# Designing a minibinder against a DUF6882 protein

The target is a DUF6882 domain-containing protein from Streptomycetaceae.

Target sequence: MELRVAVLGTYDMDERSWMWGWANPGLRGTEVVALTGAIERYGRSHGIAELTEEALDLSGFADPRHAAEMLAFAGMGVAEAPGYFSQQAGPGTQVYFLPDDPQVPHPALDAIALPRTLVTGAGLIGRSARHAVTGYFDHHGVPRREEGDRITAELPGGSAAEIDFDAEGRIGAVRLTAAP

Starting binder: SKFPFEFDNDQDNDFGLFDDLDDFDDEETKIEVFYDEEKGQLTAKVRGSLKKITEGKDFARALILDVLDKDRSLRQ

Computed backbone of the complex, before any changes:
Amino acid sequence: MELRVAVLGTYDMDERSWMWGWANPGLRGTEVVALTGAIERYGRSHGIAELTEEALDLSGFADPRHAAEMLAFAGMGVAEAPGYFSQQAGPGTQVYFLPDDPQVPHPALDAIALPRTLVTGAGLIGRSARHAVTGYFDHHGVPRREEGDRITAELPGGSAAEIDFDAEGRIGAVRLTAAP
Amino acid sequence: SKFPFEFDNDQDNDFGLFDDLDDFDDEETKIEVFYDEEKGQLTAKVRGSLKKITEGKDFARALILDVLDKDRSLRQ
């Protein structure tokens, strides 16, 4: 199948730097990067410097490529794209793409897979399991309530999820209860 | 001539941090990217499932919340 795509940004492997699509001198003002304009606007509105700087030096991170992936992930979220992928262009540049085509659906919340999804996502995001869980439910527009070390969420279809965090802040349990 | 990238369509695609999120779907996905000069658009030809493009990407709000938090990981 064929999809329209946009350039989200580039990672330069030699410089260890990130450049946003909206800032790219060869692309700015074109339809190819138009979707990324929302990233700059969001950054200005929320005072987030990383979203408004044309290029970011990532060489100070222990893993600059991982930092680039985090920027791509955040930019995808701000642009409200359903995903991203990347591909090498030449010997030292990784180009990141967003689907810009209605043929690509946004991921849906799968209640059956939810325990595995939350545990895996919390492990990969790496800062806070609570932030990963709350962000996941916010992404899907799922109402949630926090009570101490427990988050309760009302899932599509009327079932509920309860997430308990342990003393180290990790996910200790994920329970699903059927709708009454 | 005007488009600044020559995509290496022989290289494997990279789907990011959540590439291994779903072990039950081993279907290979291949994406080739082309600039369409007539439309002024980038086009991707996808063979296989779109799932690898979108898998795990619904954690995007978690990263936006981290970026808004003063104790952000990118600022470390």
């Amino acid at each position: 199948m064929e999809l329209r795509v946009a350039v989200l940004g580039t990672y330069d492997m030699d410089e260890r730097s990130w450049m946003w699509g909206w800032a790219n001198p060869g692309l700015r003002g074109t339809e190819v990067v138009a979707l990324t304009g929302a990233i700059e606007r969001y950054g200005r509105s929320h005072g987030i410097a990383e979203l408004t700087e044309e290029a970011l030096d990532l060489s100070g991170f222990a893993d600059p490529r991982h930092a680039a992936e985090m920027l791509a992930f955040a930019g995808m979220g701000v642009a409200e794209a359903p995903g991203y992928f990347s591909q090498q262009a030449g010997p030292g540049t990784q180009v990141y793409f967003l689907p810009d085509d209605p043929q690509v659906p946004h991921p849906a919340l799968d209640a059956i897979a939810l325990p595995r999804t939350l545990v895996t996502g919390a492990g990969l995001i790496g800062r806070s399991a609570r932030h990963a869980v709350t962000g996941y439910f916010d992404h899907h527009g799922v109402p949630r309530r926090e009570e101490g070390d427990r988050i309760t969420a009302e899932l599509p279809g009327g079932s509920a999820a309860e997430i308990d965090f342990d003393a180290e802040g990790r996910i200790g349990a994920v329970r699903l209860t059927a709708a009454p | 001539s005007k488009f600044p990238f020559e995509f290496d369509n022989d290289q494997d695609n990279d789907f990011g941090l959540f590439d291994d999120l779903d072990d039950f779907d081993d279907e290979e996905t291949k994406i080739e990217v082309f600039y369409d000069e007539e439309k002024g658009q980038l086009t991707a030809k996808v063979r296989g499932s779109l799932k690898k493009i979108t898998e795990g990407k619904d954690f995007a709000r978690a990263l936006i919340l981290d970026v808004l938090d003063k104790d952000r990981s990118l600022r470390q």

All structures and binding effects here were computed rather than measured, and they may be mistaken.

## Trial 1: L17Y and D58H

Binder L17 rested against target E69, while binder D58 hydrogen-bonded to target Y136 and H140. With L17Y and D58H in place, the binder was predicted to underperform the starting design. Y17 gained a hydrogen bond to target H66, but H58 made neither of the aspartate's bonds. Losing that well-placed acceptor may have outweighed the gain.

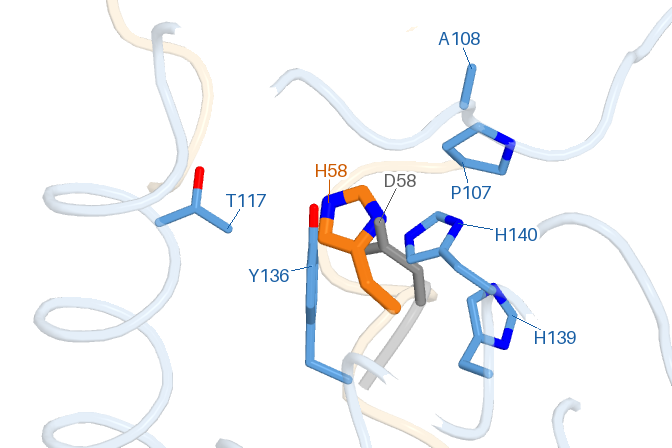
D58H near target P107, Y136 and H140, with the old side chain gray, the new one orange and target residues blue. Each close-up shows one of several predicted models, with close polar atoms joined by dashes; some don't hold up in repeat predictions, and the text doesn't count them.

## Trial 2: K57Y and L65M

In the second helix, binder K57 lay against target F73, M76, G83 and Y84; binder L65 had no lasting contact. Together, K57Y and L65M were a predicted setback for binding. M65 reached target Y42 and V78, while Y57 moved toward target P82, H106 and P107. The rigid ring perhaps could not follow the flexible lysine's path.

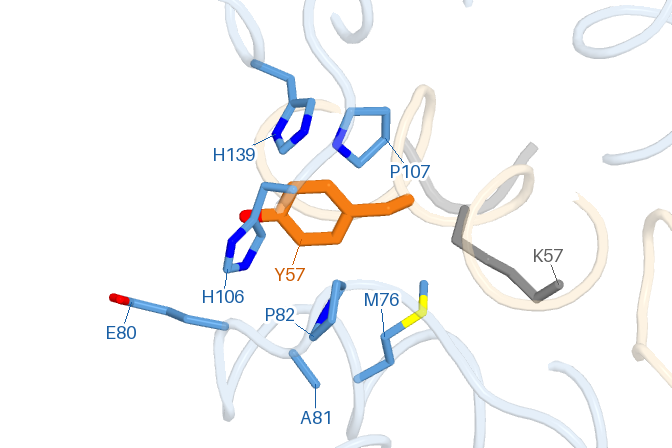
K57Y among target M76, P82, H106 and P107.

## Trial 3: E6P, A44I and A60L

Binder E6 grazed target A89 and G90, binder A44 paired its backbone with target L3, and binder A60 touched target F73. The computed effect of E6P, A44I and A60L was strongly detrimental. I44 added nonpolar contacts, but binder D8 and N9 lost their hydrogen bonds to target Q87 and Q88. Proline may have distorted that loop, or the larger side chains may have crowded the interface.

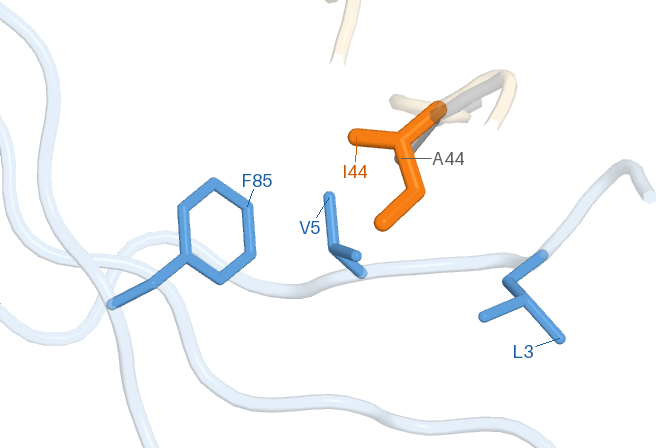
A44I beside target L3, V5 and F85.

## Trial 4: F15S and D58L

Binder F15 leaned on target F85, and binder D58 held its bonds to target Y136 and H140. Once F15S and D58L were introduced, the design became a much weaker binder in the prediction. Serine only brushed F85, and leucine could not form the hydrogen bonds. Both replacements of D58 had now accompanied a decline, suggesting that its carboxylate mattered, although neither was tested alone.

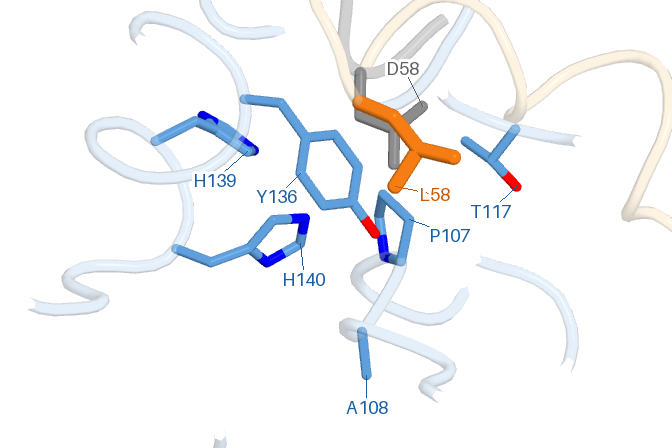
D58L near target P107, Y136 and H140.

## Trial 5: F24Q, S73P and R75K

Binder F24 skimmed target R116, while binder S73 and R75 had no persistent partners. With F24Q, S73P and R75K in place, the binder was expected to match the best design so far, still the starting sequence. Q24 made no stable contact, P73 met target M70, and K75 grazed target F61. These peripheral positions apparently had little to lose.

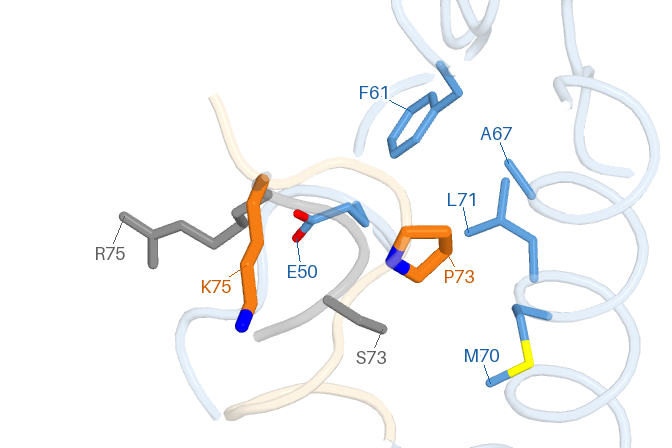
R75K and S73P near target F61, A67 and M70.

## Trial 6: F7K and R61Y

Binder F7 covered target V95 and F97, and binder R61 lay against target D138 and H139. The pair F7K and R61Y was modelled as a neutral change for binding. The binder shifted on the target, leaving K7 without a partner and Y61 against target F73, G77 and H139. New aromatic contact may have offset the lost one.

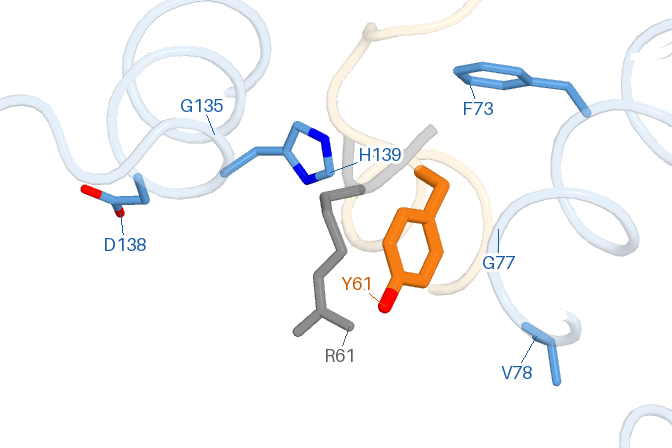
R61Y among target F73, G77, D138 and H139.

## Trial 7: L42F and G56M

In the second strand, binder L42 paired its backbone with target V5 and touched target V5, V32 and F97. Binder G56 was just within reach of target F73. The predicted effect of L42F and G56M was detrimental. F42 kept the backbone pairing, but its ring contacted target V7 instead of V5, and M56 gained nothing. The ring may have been too bulky, or the loop may have needed glycine's flexibility.

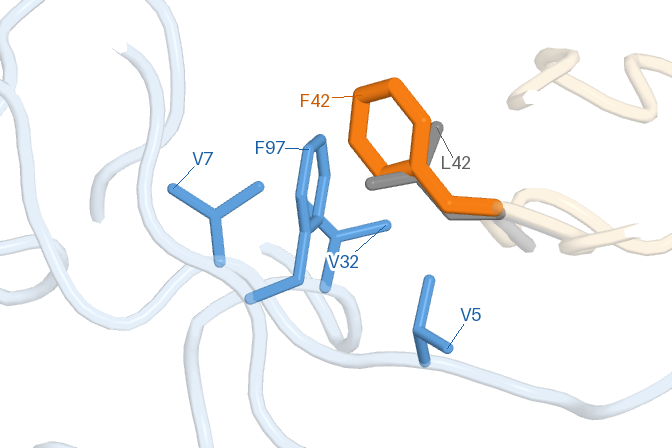
L42F among target V5, V7, V32 and F97.

## Trial 8: D14N, L63V and L65K

Binder D14 formed a salt bridge with target R65 but also sat near negatively charged target E69. Binder L63 touched target M70 and F73, and binder L65 was unengaged. After D14N, L63V and L65K, predicted binding was neither tighter nor weaker. N14 kept a backbone bond to target S86 while shedding both attraction and repulsion, which plausibly cancelled. V63 moved to target I125, and K65 remained free.

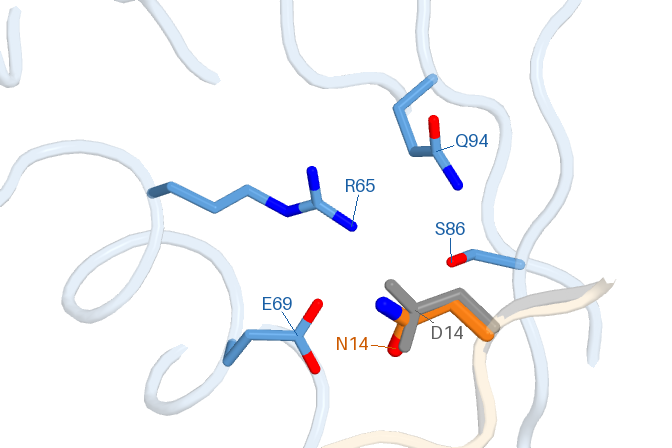
D14N near target R65, E69 and S86.

## Trial 9: F7L and F59Y

Binder F7 lay on target V95 and F97, while binder F59 nestled among target F73, T117, L118, G121, I125, A132 and Y136. With F7L and F59Y in place, the binder was predicted to match the best design so far. L7 preserved the phenylalanine's contacts. Y59 gave up I125 but hydrogen-bonded to the backbone of L118, so the site seemed to accommodate a hydroxyl without obvious benefit.

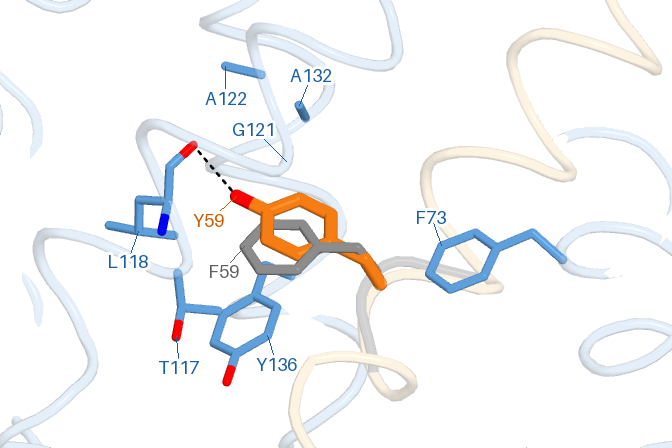
F59Y among target F73, L118, G121 and Y136.

## Trial 10: L63S and V67I

Binder L63 contacted target M70 and F73, and binder V67, in the third helix, lightly touched target I48 and A74. The combination of L63S and V67I was a predicted improvement for binding, and both changes were carried forward. S63 only grazed target I125, and I67 made faint contact with target M70, A74 and I125. Binder D66 even lost its salt bridge to target R127, so the contacts did not explain the gain.

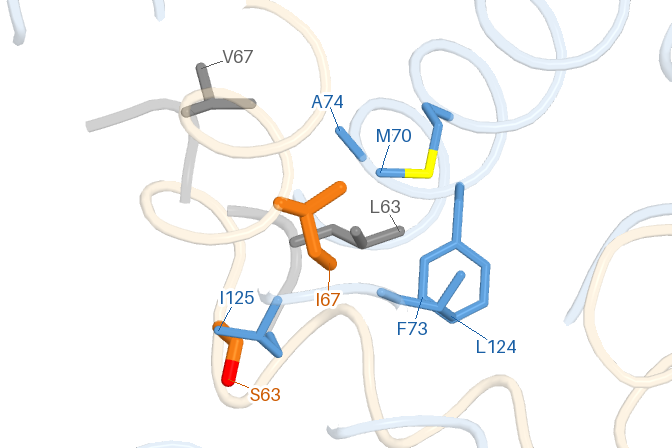
L63S and V67I near target M70, F73, A74 and I125, with the old binder overlaid on the new pose.

## Trial 11: Q11N, E55G and D71Q

Binder Q11 brushed target Q88, while binder E55 and D71 had no lasting contacts. The computed effect of Q11N, E55G and D71Q was favorable, and all three were retained. N11 and G55 added no direct contact, but Q71 settled against target F61, A67, M70 and L71 and hydrogen-bonded to the backbone of A67. A longer, uncharged side chain probably suited this nonpolar patch better than aspartate, though the changes were not tested separately.

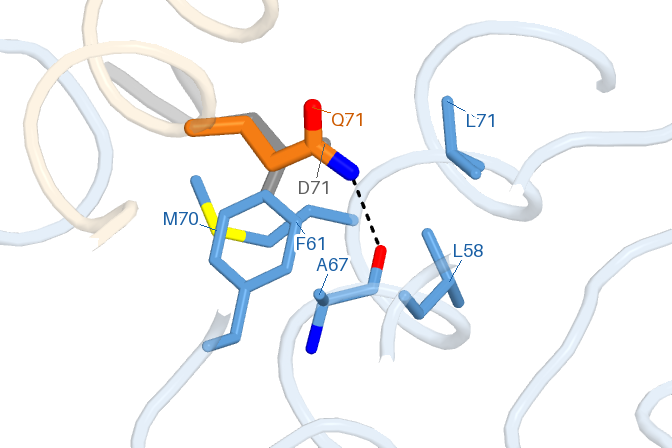
D71Q among target F61, A67, M70 and L71.

## Trial 12: F18R, F59Y and R75N

Binder F18 lay against target F73, T117, T120, G121 and L124, and binder F59 shared F73 and G121. Binder R75 now touched target F61 and bonded to the backbone of target D57. Once F18R, F59Y and R75N were introduced, the design was expected to be a weaker binder. R18 lost its hold, Y59 left F73, and N75 dropped the backbone bond. Since F59Y had appeared in a neutral trial, placing a charge on the largely nonpolar patch at position 18 was a plausible cause.

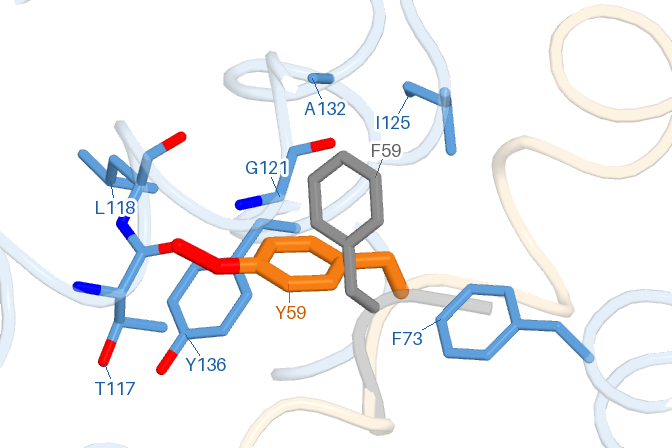
F59Y near target F73, T117, G121 and Y136.

## Trial 13: F18W, L50S and R75L

Binder F18 occupied the patch around target G121, binder L50 touched target M1 and V104, and binder R75 bonded to target D57. With F18W, L50S and R75L in place, the binder was predicted to fall far below the best design so far. W18 kept only target F73 and L124, S50 scarcely reached M1, and L75 lost the hydrogen bond. Tryptophan perhaps fitted the patch poorly, but any of these losses could have contributed.

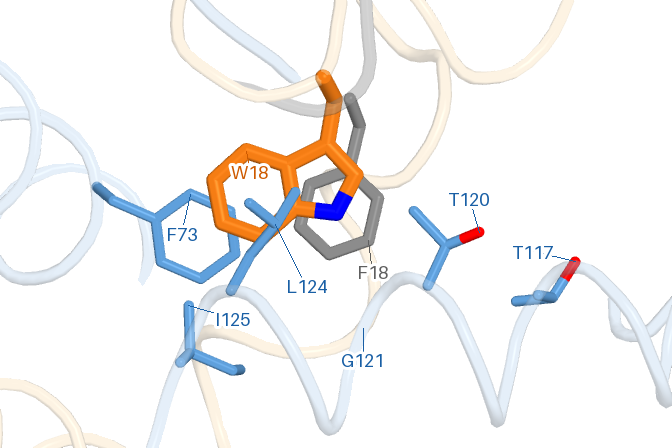
F18W near target F73, T120, G121 and L124.

## Trial 14: N11L, I53W and Q71W

Binder N11 grazed target Q88, binder I53 sat against target G83, Y84, F85 and P99, and binder Q71 occupied the patch around target A67. Introduced together, N11L, I53W and Q71W were neutral for predicted binding. L11 engaged Q88 more fully, W53 extended to target L3 and V5, and W71 reached target E50 and L58. Both tryptophans preserved the existing hydrogen bonds. There seemed to be room for bulk, although contacts lost elsewhere may have offset it.

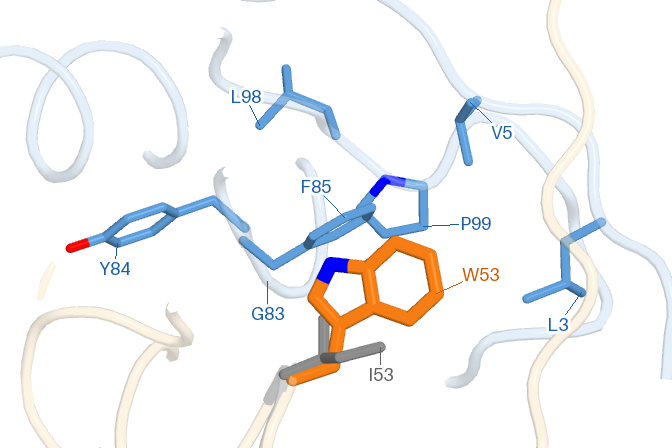
I53W among target L3, V5, Y84, F85 and P99.

## Trial 15: I31V and R61T

Binder I31 touched target F85, while binder R61 now contacted target G77 and H139 and formed a salt bridge with target E80. The modelled effect of I31V and R61T was neutral. V31 still reached F85, and T61 kept only H139. The salt bridge therefore appeared dispensable, consistent with the earlier neutral trial containing R61Y.

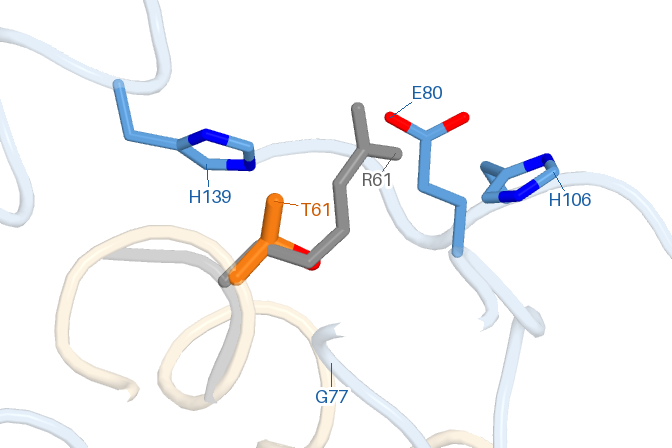
R61T near target G77, E80 and H139.

## Trial 16: L42V and S63L

Binder L42 touched target V5, V32 and F97, while binder S63 only skimmed target I125. Once L42V and S63L were introduced, the design became a tighter binder in the prediction, and both were kept. V42 released F97 but held V5, V32 and the backbone pairing, possibly helped by valine's preference for strands. The restored L63 lay against target I125 and A132, rather than its original partners. Leucine may have suited this new setting, with I67 now nearby.

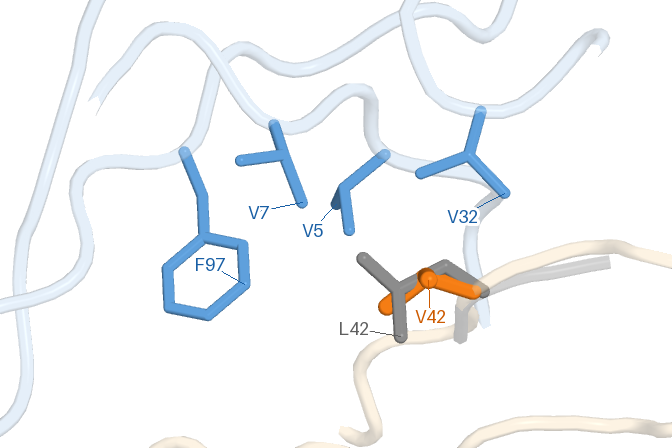
L42V among target V5, V7, V32 and F97.

## The final design

The best design overall came from trial 16 and was predicted to bind far better than the start, with a confidently modelled interface. It carried Q11N, L42V, E55G, V67I and D71Q, while position 63 had returned to leucine.

Final binder: SKFPFEFDNDNDNDFGLFDDLDDFDDEETKIEVFYDEEKGQVTAKVRGSLKKITGGKDFARALILDILDKQRSLRQ

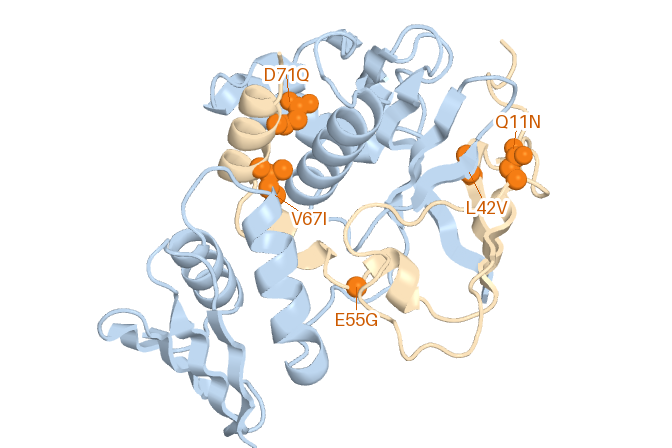
The final complex, with the target pale blue, the binder pale orange and side chains that differ from the start as orange spheres.

## What the target wants from a binder

Because changes were always tested in groups, preferences at single positions remain inferences. The predictions favored a binder strand paired with target M1, L3 and V5 through positions 46, 44 and 42, with a compact nonpolar residue such as valine at 42. Around it, binder F15, L50 and I53 supplied nonpolar contact with target F85, M1 and P99.

On the target's helices, the favored designs kept phenylalanine at binder position 18 and an aromatic ring at 59, both near target F73 and G121. They also kept flexible K57 and the D58 carboxylate bonded to target Y136 and H140. Further along, they had leucine at 63, isoleucine at 67 and an uncharged residue at 71 that could both cover the nonpolar patch and bond to the backbone of target A67. Binder positions 7, 14, 31 and 61 appeared more tolerant.

The predictions argued against replacing binder D58, K57 or F18, putting serine at 15 or 50, and enlarging position 42. They also disfavored proline at 6 combined with extra bulk at 44 and 60. Larger side chains often added contacts without improving predicted binding.